# Antibody Fv substitutions against RelE

The target is the bacterial translation repressor RelE.

Target sequence: MSYTVVLTNPAKKQIRKLPRSVQEQIIFMLEGLSEDPRPYHSTKLVGHQTAWRIKVGQYRVIYDIFDAELVVSVVRAAHRREVYR

Starting Fv, numbered sequentially along each chain: VH: QVQLVQSGAEVKKPGASVKVSCKASGYTFTDYAMHWVRQAPGQGLEWMGTIRLLTGRTNYAQKFQGRVSMTRDTSTSTVYMELSSLRYEDTAVYYCARSLWTYLTGPGPTGAGGLAYWGQGTLVTVSS VL: QSVLTQPASVSGSPGQSITISCTGTSSDIQLLKYVSWYQQHPGKAPKLMIYEVSKRPSGVSSRFSGSKSGNTASLTISGLQAEDEADYYCFSLVDSSTQVFGGGTKLTVL

The two are predicted to dock like this:
Amino acid sequence: MSYTVVLTNPAKKQIRKLPRSVQEQIIFMLEGLSEDPRPYHSTKLVGHQTAWRIKVGQYRVIYDIFDAELVVSVVRAAHRREVYR
Amino acid sequence: QVQLVQSGAEVKKPGASVKVSCKASGYTFTDYAMHWVRQAPGQGLEWMGTIRLLTGRTNYAQKFQGRVSMTRDTSTSTVYMELSSLRYEDTAVYYCARSLWTYLTGPGPTGAGGLAYWGQGTLVTVSS
Amino acid sequence: QSVLTQPASVSGSPGQSITISCTGTSSDIQLLKYVSWYQQHPGKAPKLMIYEVSKRPSGVSSRFSGSKSGNTASLTISGLQAEDEADYYCFSLVDSSTQVFGGGTKLTVL
């Protein structure tokens, strides 16, 4: 069972602003979510039905998992100081 | 403008290997994926695999797993496809084709948006 | 898992509309989600005609349209012209990492 990983427009803009090496790390991790949307090091966000988080260095990636549609929607990617604003 | 220029035709014997190159220009090389597609004489198109040029991650069709290797050289904007243990049925035109979208546009890193730009093709003939 | 089924051939007269089908298995909801269509004239590389089911790249005639219903994608060519005579292929993601072409359809313009 494999998921389609998509990026929301806000997430695209945020990732584009990051250092190139961080973009590479984030995209590599996002490609892996298609096989396993809940990897060992991911964290479900409290108070949300579908939201999850993965850490990439000082950056955080927030995504929603939609199991019925087999979709992972990446909604935010930012430095840890900024990701929850 | 986008150009994909492939290496010239090859003649190989069964059991040998071939390495076809695809040099890209006119765009930011690492933002896209590159696919390899072959077509045997008189036959349909066959997807061989893809390489994501930012990360180097590859995905191969099961038929070619173990015989195909896709690599890239970002300093020369060139993608390579190597097929080993060649058989008579590997005689085909081999195409490189660039994805329509970057990992930041279209459906995202795992979605398929189409194969927008194609190289001219490289004929590989396997004969004894 | 990798089978996209297309008719081997279709034909039509100039000015008519024709439809080429591409049918996958019904068990994977990812199949045909991002289907694309390619036109290939003899001796030439394929050309992208439709992407993401129904979207047309810049420079492709509005006579070409795409749609999907269930596990069947369709390419429709209206106002058929002699230069439309070619081979047509559908292409789709089978899973997150594997993609496949349909077997191809030869379009003959009568």

All structures and all statements about binding here come from computation, not from experiment.

## Trial 1: heavy Leu104Gly and Thr110Glu

Heavy Leu104, in CDR-H3, rests against target Ile15 and Arg16, while heavy Thr110 contacts target Val5 and hydrogen-bonds to its backbone. With glycine and glutamate in their places, the variant scores far below the starting design. No reliable pose emerges. Removing a hydrophobic side chain and putting a charge beside a valine could both contribute.

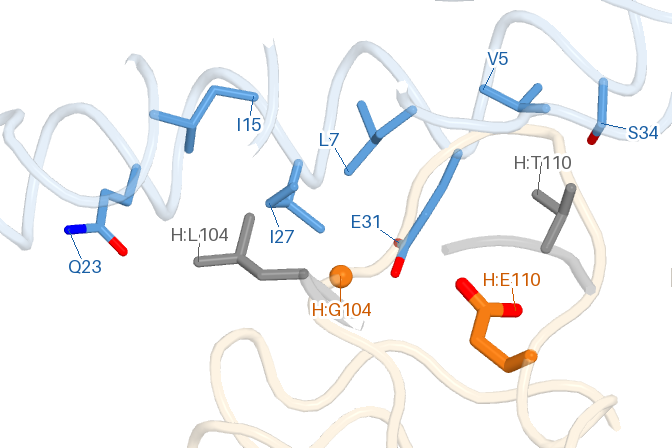
Heavy Leu104Gly and Thr110Glu overlaid on the earlier pose near target Val5 and Ile15, with old side chains gray, new ones orange and target residues blue. In every panel, a dashed line is a polar contact in that particular model; some don't hold up in repeat predictions, and the text doesn't count them.

## Trial 2: heavy Leu104Pro and Gly106Val

Proline replaces the leucine beside target Ile15 and Arg16, and valine replaces heavy Gly106, whose backbone hydrogen-bonds to target Lys12. The pair is predicted to be strongly deleterious relative to the start. The Fv cannot be placed with confidence. Both new residues restrict the backbone, which may distort CDR-H3.

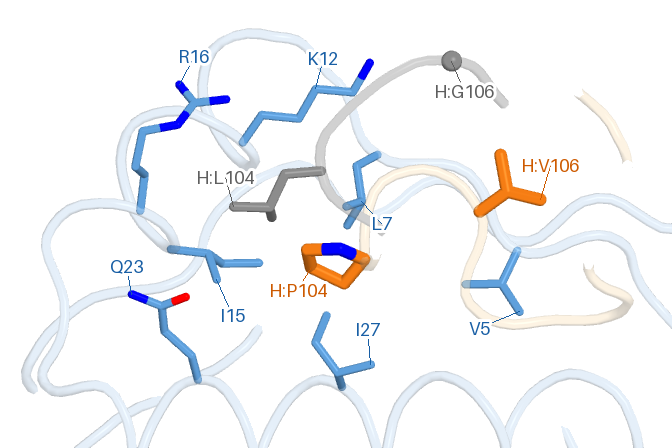
Heavy Leu104Pro and Gly106Val overlaid on the earlier pose near target Lys12, Ile15 and Arg16.

## Trial 3: heavy Pro107Val and Thr110Ser

Heavy Pro107 only grazes target Val5, Val6 and Leu7, while heavy Thr110 bonds to the Val5 backbone. The variant scores below the start, and its pose is uncertain. Serine retains a hydroxyl, so the cost may lie in losing threonine's methyl group or proline's rigidity.

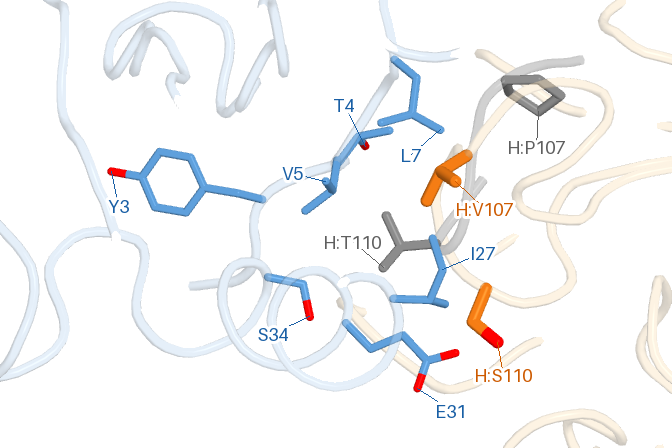
Heavy Pro107Val and Thr110Ser overlaid on the earlier pose near target Val5 and Leu7.

## Trial 4: heavy Leu104Gly and Thr110Tyr

Glycine again removes the side chain touching target Ile15 and Arg16, and tyrosine replaces the threonine at target Val5. The modelled interface deteriorates, leaving the start as the working design. There is no dependable pose to inspect, but the milder loss than in trial 1 suggests that heavy position 110 tolerates tyrosine better than glutamate.

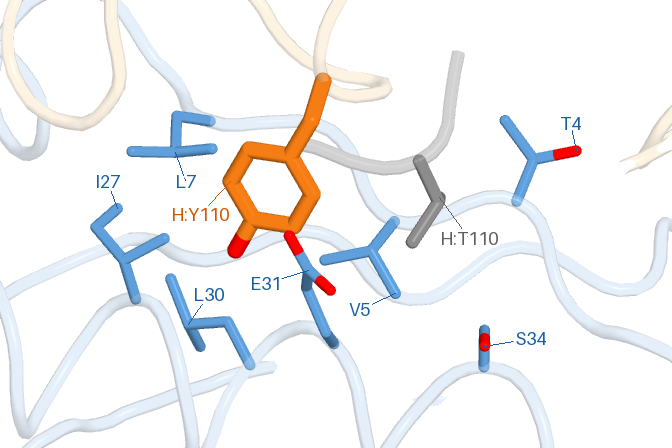
Heavy Thr110Tyr near target Thr4, Val5 and Leu7.

## Trial 5: heavy Leu54Ile and Pro109Val

Heavy Leu54, in CDR-H2, lies against Glu24 and Ile27 on a target helix. Heavy Pro109 covers Val5 and Leu7 on a target strand. The substitutions are predicted to be beneficial together, and both enter the working design.

Heavy Ile54 keeps the same partners, heavy Val109 additionally reaches target Leu30, and heavy Thr55 now meets target Ile27. Fuller hydrophobic packing probably outweighs losing the heavy Gly106 bond to target Lys12 and the light Ile29 contact with target Glu69. Neither substitution can be credited alone.

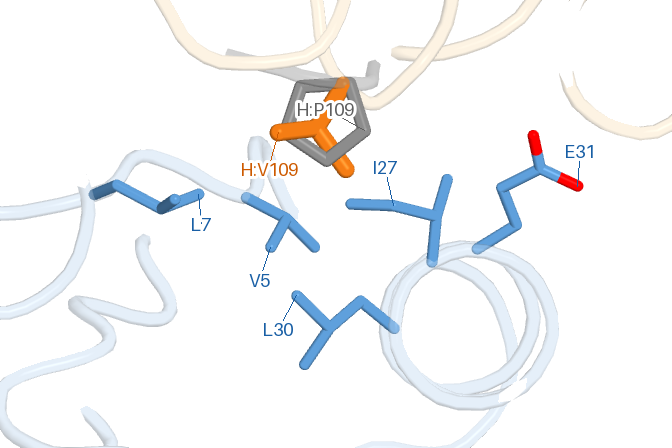
Heavy Pro109Val near target Val5, Leu7 and Leu30.

## Trial 6: light Gln30Thr and Tyr34Phe

In CDR-L1, light Gln30 hydrogen-bonds to target Thr4 and to the backbone of target Ser2 and Leu70. Light Tyr34 just brushes target Val6. This variant scores below the working design. Light Phe34 settles against target Thr4, but light Thr30 hardly reaches Ser2 and Thr4, so threonine may be too short to replace glutamine's bonds.

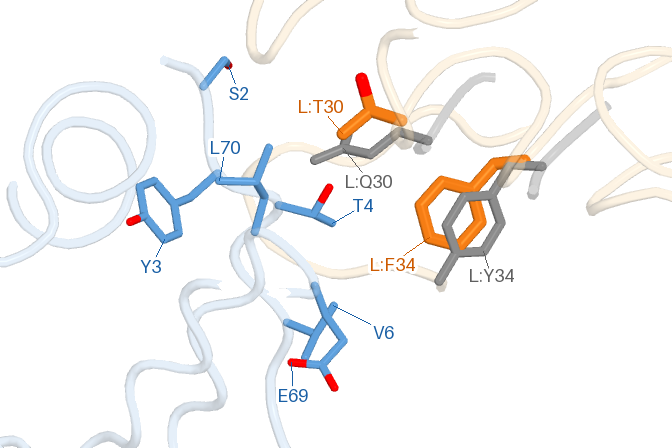
Light Gln30Thr and Tyr34Phe near target Ser2, Thr4, Val6 and Leu70.

## Trial 7: heavy Ile54Leu and light Ile29Val

Heavy Ile54, against target Glu24 and Ile27, reverts to leucine. Light Ile29, in faint contact with target Ala68 and Leu70, shortens to valine. The combination is predicted to be deleterious.

Heavy Leu54 retains only target Ile27, and light Val29 has no lasting contact. Heavy Thr55 leaves Ile27 and heavy Tyr103 loses its bond to target Gln23, although the CDR-H3 backbone gains bonds to target Lys12 and Arg16. A looser fit along the helix may be responsible.

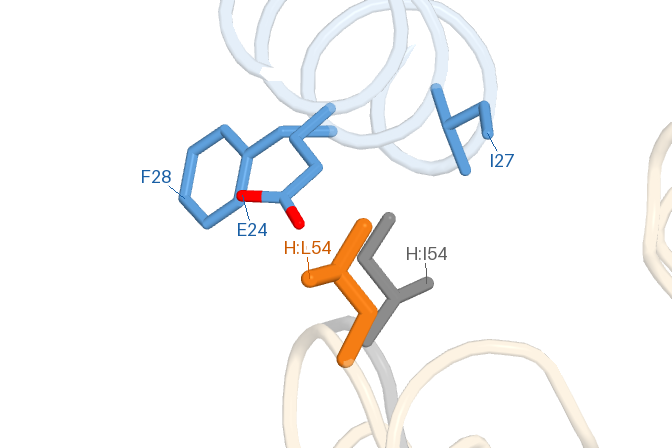
Heavy Ile54Leu near target Glu24, Ile27 and Phe28, with the old binder overlaid on the new pose.

## Trial 8: heavy Tyr103Asp and light Tyr34His

Heavy Tyr103 hydrogen-bonds to target Arg16 and Gln23 and leans on Ile27, whereas light Tyr34 only skims target Val6. The modelled interface deteriorates sharply, with no trustworthy pose. Aspartate lacks tyrosine's reach and nonpolar surface, a plausible cause, though the light substitution may contribute.

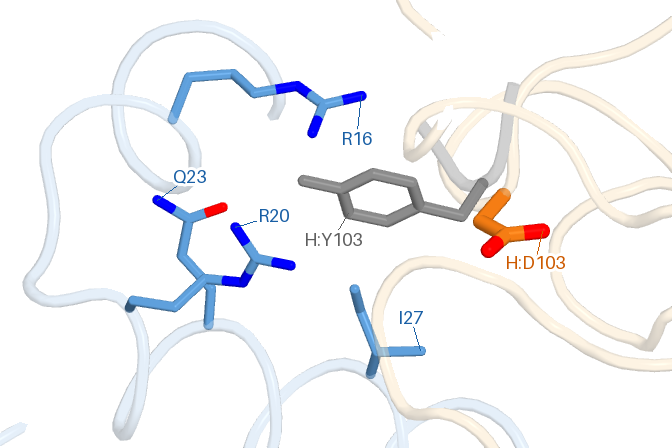
Heavy Tyr103Asp near target Arg16, Gln23 and Ile27.

## Trial 9: heavy Gly108Leu and light Gln30His

Heavy Gly108 has no stable target contact, and light Gln30 hydrogen-bonds to target Ser2, Thr4 and Leu70. The variant scores far above the working design and replaces it.

Heavy Leu108 and light His30 both press against target Thr4, and the histidine also meets target Leu70. Heavy Val109 gains target Ile27, heavy Gly106 regains its bond to target Lys12, and light Ile29 returns to target Glu69. Enclosing Thr4 from both chains seems worth more than glutamine's bonds, although each substitution's share is unknown.

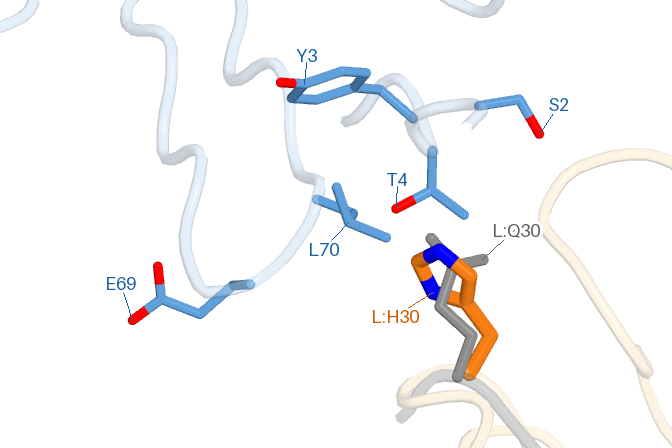
Light Gln30His near target Ser2, Thr4 and Leu70.

## Trial 10: heavy Ile54Pro and Leu104Phe

Heavy Ile54 sits on target Glu24 and Ile27, and heavy Leu104 on target Ile15 and Arg16. Against the new working design, the pair is predicted to be highly deleterious. The pose is unresolved. Proline might bend CDR-H2, or phenylalanine might be too bulky for leucine's site.

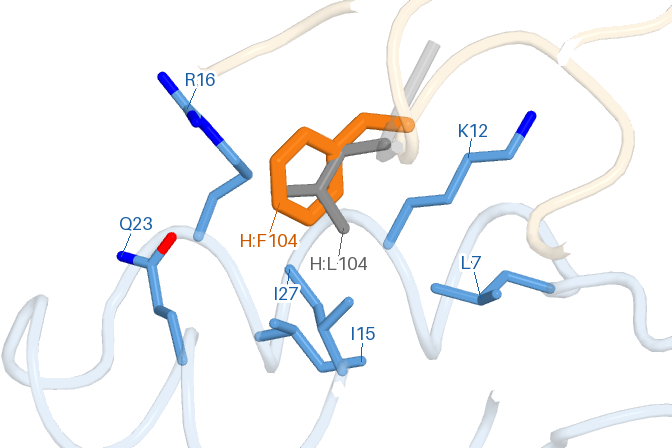
Heavy Leu104Phe near target Ile15 and Arg16.

## Trial 11: heavy Thr55Trp and Pro107Arg

Heavy Thr55 nestles against target Ile27, Phe28 and Glu31, hydrogen-bonding to the last. Heavy Pro107 lightly touches target Val5 through Leu7. The variant scores far below the working design and yields no convincing placement. Tryptophan may crowd the helix, while arginine would bring a charge to a nonpolar stretch of strand.

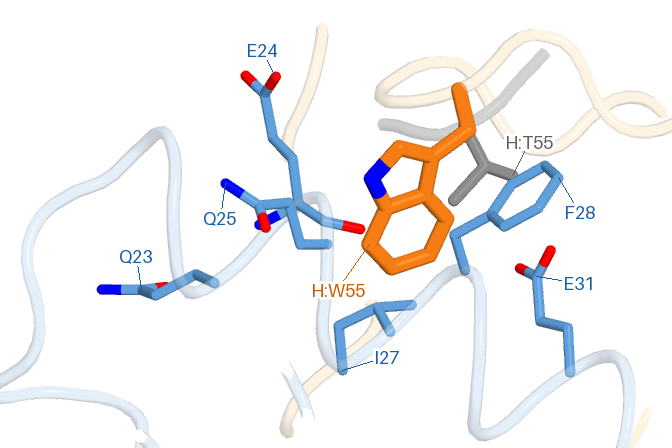
Heavy Thr55Trp overlaid on the earlier pose near target Ile27, Phe28 and Glu31.

## Trial 12: heavy Leu108Phe and Val109Asp

Heavy Leu108 contacts target Thr4. Heavy Val109 bonds backbone to backbone with target Val5 and fits among Val5, Leu7 and Ile27. The modelled interface deteriorates greatly.

Heavy Asp109 disengages, and heavy Phe108 moves onto target Val5, Leu7, Leu30 and Glu31. Heavy Arg57 loses target Phe28, and light Ile29 loses target Glu69. The hydrophobic patch probably disfavors a carboxylate and takes the ring instead, shifting the loop.

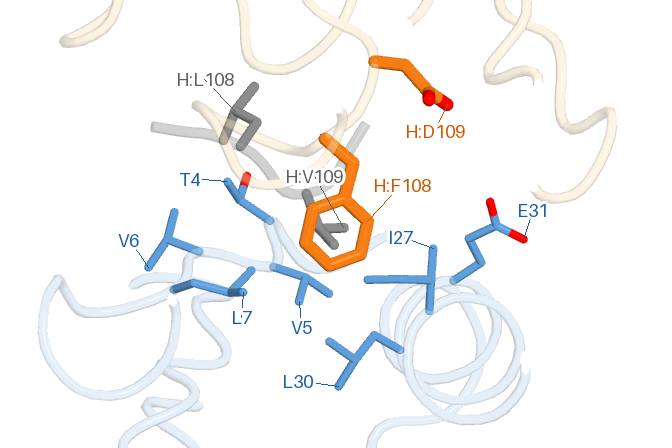
Heavy Leu108Phe and Val109Asp near target Thr4, Val5, Leu7 and Leu30.

## Trial 13: heavy Asp31Asn and Gly106Ala

Heavy Asp31, in CDR-H1, forms a salt bridge with target Arg20, and the heavy Gly106 backbone bonds to target Lys12. These substitutions are predicted to be strongly deleterious.

Heavy Asn31 manages only a hydrogen bond to Arg20. Heavy Ala106 and Leu108 gain target Val6 and Val5 respectively, but heavy Arg57 leaves target Phe28 and swaps its salt bridge from target Glu31 to Glu35. The lost charge pairing and altered helix contacts likely outweigh the strand gains.

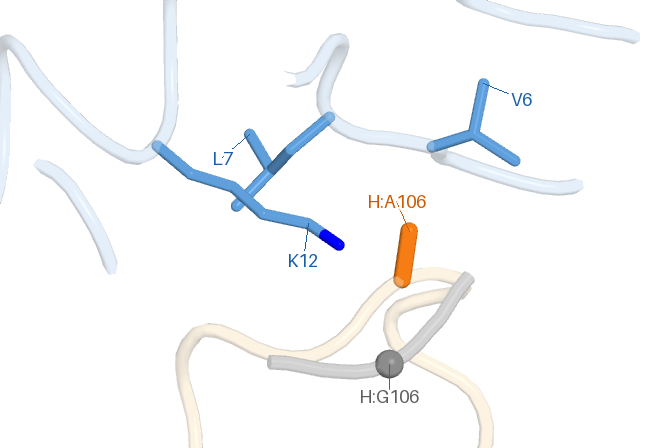
Heavy Gly106Ala near target Val6, Leu7 and Lys12.

## Trial 14: heavy Arg57Asn and light Ile29Trp

Heavy Arg57 lies across target Phe28 and Glu31, bonding to the former's backbone and salt-bridging the latter. Light Ile29 contacts target Glu69 and Leu70. The result scores far below the working design.

Heavy Asn57 keeps the packing and hydrogen-bonds to Glu31, but has no charge to offer. Light Trp29 finds no steady partner, light His30 loses target Thr4 and Leu70, and heavy Tyr103 loses a bond to target Arg20. Weaker electrostatics and a displaced CDR-L1 may both matter.

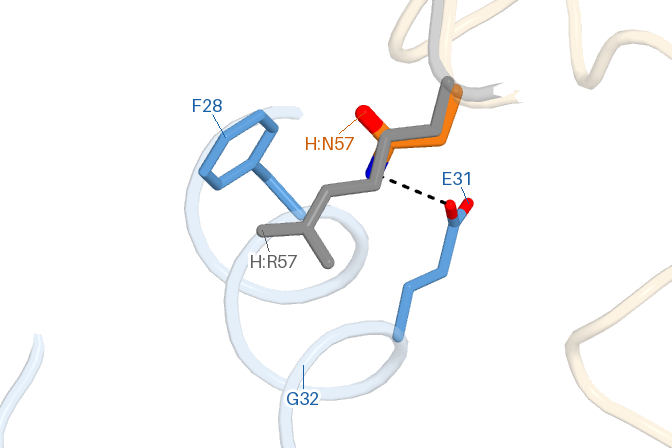
Heavy Arg57Asn near target Phe28, Glu31 and Gly32.

## Trial 15: heavy Arg52Ser and Leu108Phe

Heavy Arg52 salt-bridges target Glu31, and heavy Leu108 rests on target Thr4. With serine and phenylalanine there, the modelled interface deteriorates severely.

Heavy Ser52 only hydrogen-bonds to Glu31, and heavy Phe108 again occupies the patch around target Val5, Leu7 and Leu30. Heavy Val109 loses its backbone bond to Val5, and heavy Tyr103 its bonds to target Arg20 and Gln23. The ring may disturb CDR-H3, but its effect cannot be separated from the missing salt bridge.

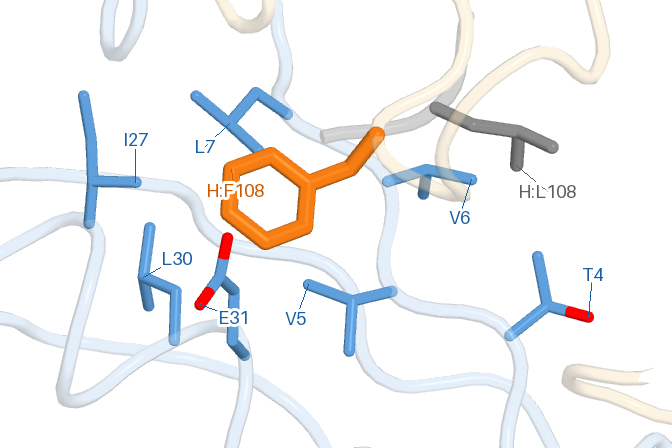
Heavy Leu108Phe near target Val5, Leu7, Ile27 and Leu30.

## Combined design: heavy Leu54Ile, Gly108Leu and Pro109Val with light Gln30His

The working design from trial 9 is the best overall, scoring far above the start with a confidently predicted interface.

Final Fv: VH: QVQLVQSGAEVKKPGASVKVSCKASGYTFTDYAMHWVRQAPGQGLEWMGTIRLITGRTNYAQKFQGRVSMTRDTSTSTVYMELSSLRYEDTAVYYCARSLWTYLTGPLVTGAGGLAYWGQGTLVTVSS VL: QSVLTQPASVSGSPGQSITISCTGTSSDIHLLKYVSWYQQHPGKAPKLMIYEVSKRPSGVSSRFSGSKSGNTASLTISGLQAEDEADYYCFSLVDSSTQVFGGGTKLTVL

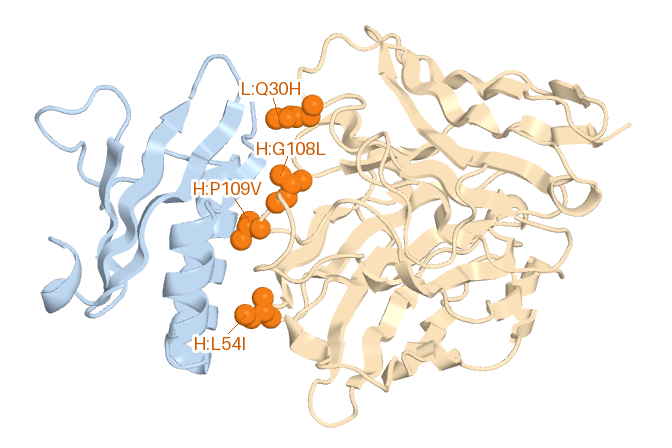
The whole final complex, with RelE pale blue, the Fv pale orange and side chains that differ from the start as orange spheres.

## What the predictions favor against RelE

The predictions favor medium-sized aliphatic side chains: heavy Val109 at target Val5, Leu7 and Ile27, heavy Leu104 at target Ile15, and heavy Ile54 along the helix. Heavy Leu108 and light His30 cover target Thr4, supported by light Ile29 at target Glu69 and Leu70 and light Ser96 near the target's N-terminus.

Around this packing, they favor complementary charges, with heavy Asp31 facing target Arg20 and heavy Arg52 and Arg57 facing target Glu31. Heavy Tyr103 and Thr55 combine packing with hydrogen bonding, and CDR-H3 fares best with Gly106, Pro107 and Thr110 retained.

Because substitutions come in pairs, individual cautions are inferences. The models argue against neutralizing the salt bridges, adding charge along the hydrophobic face of CDR-H3, replacing heavy Leu104, introducing prolines, or placing large aromatic rings at heavy 55, heavy 108 or light 29.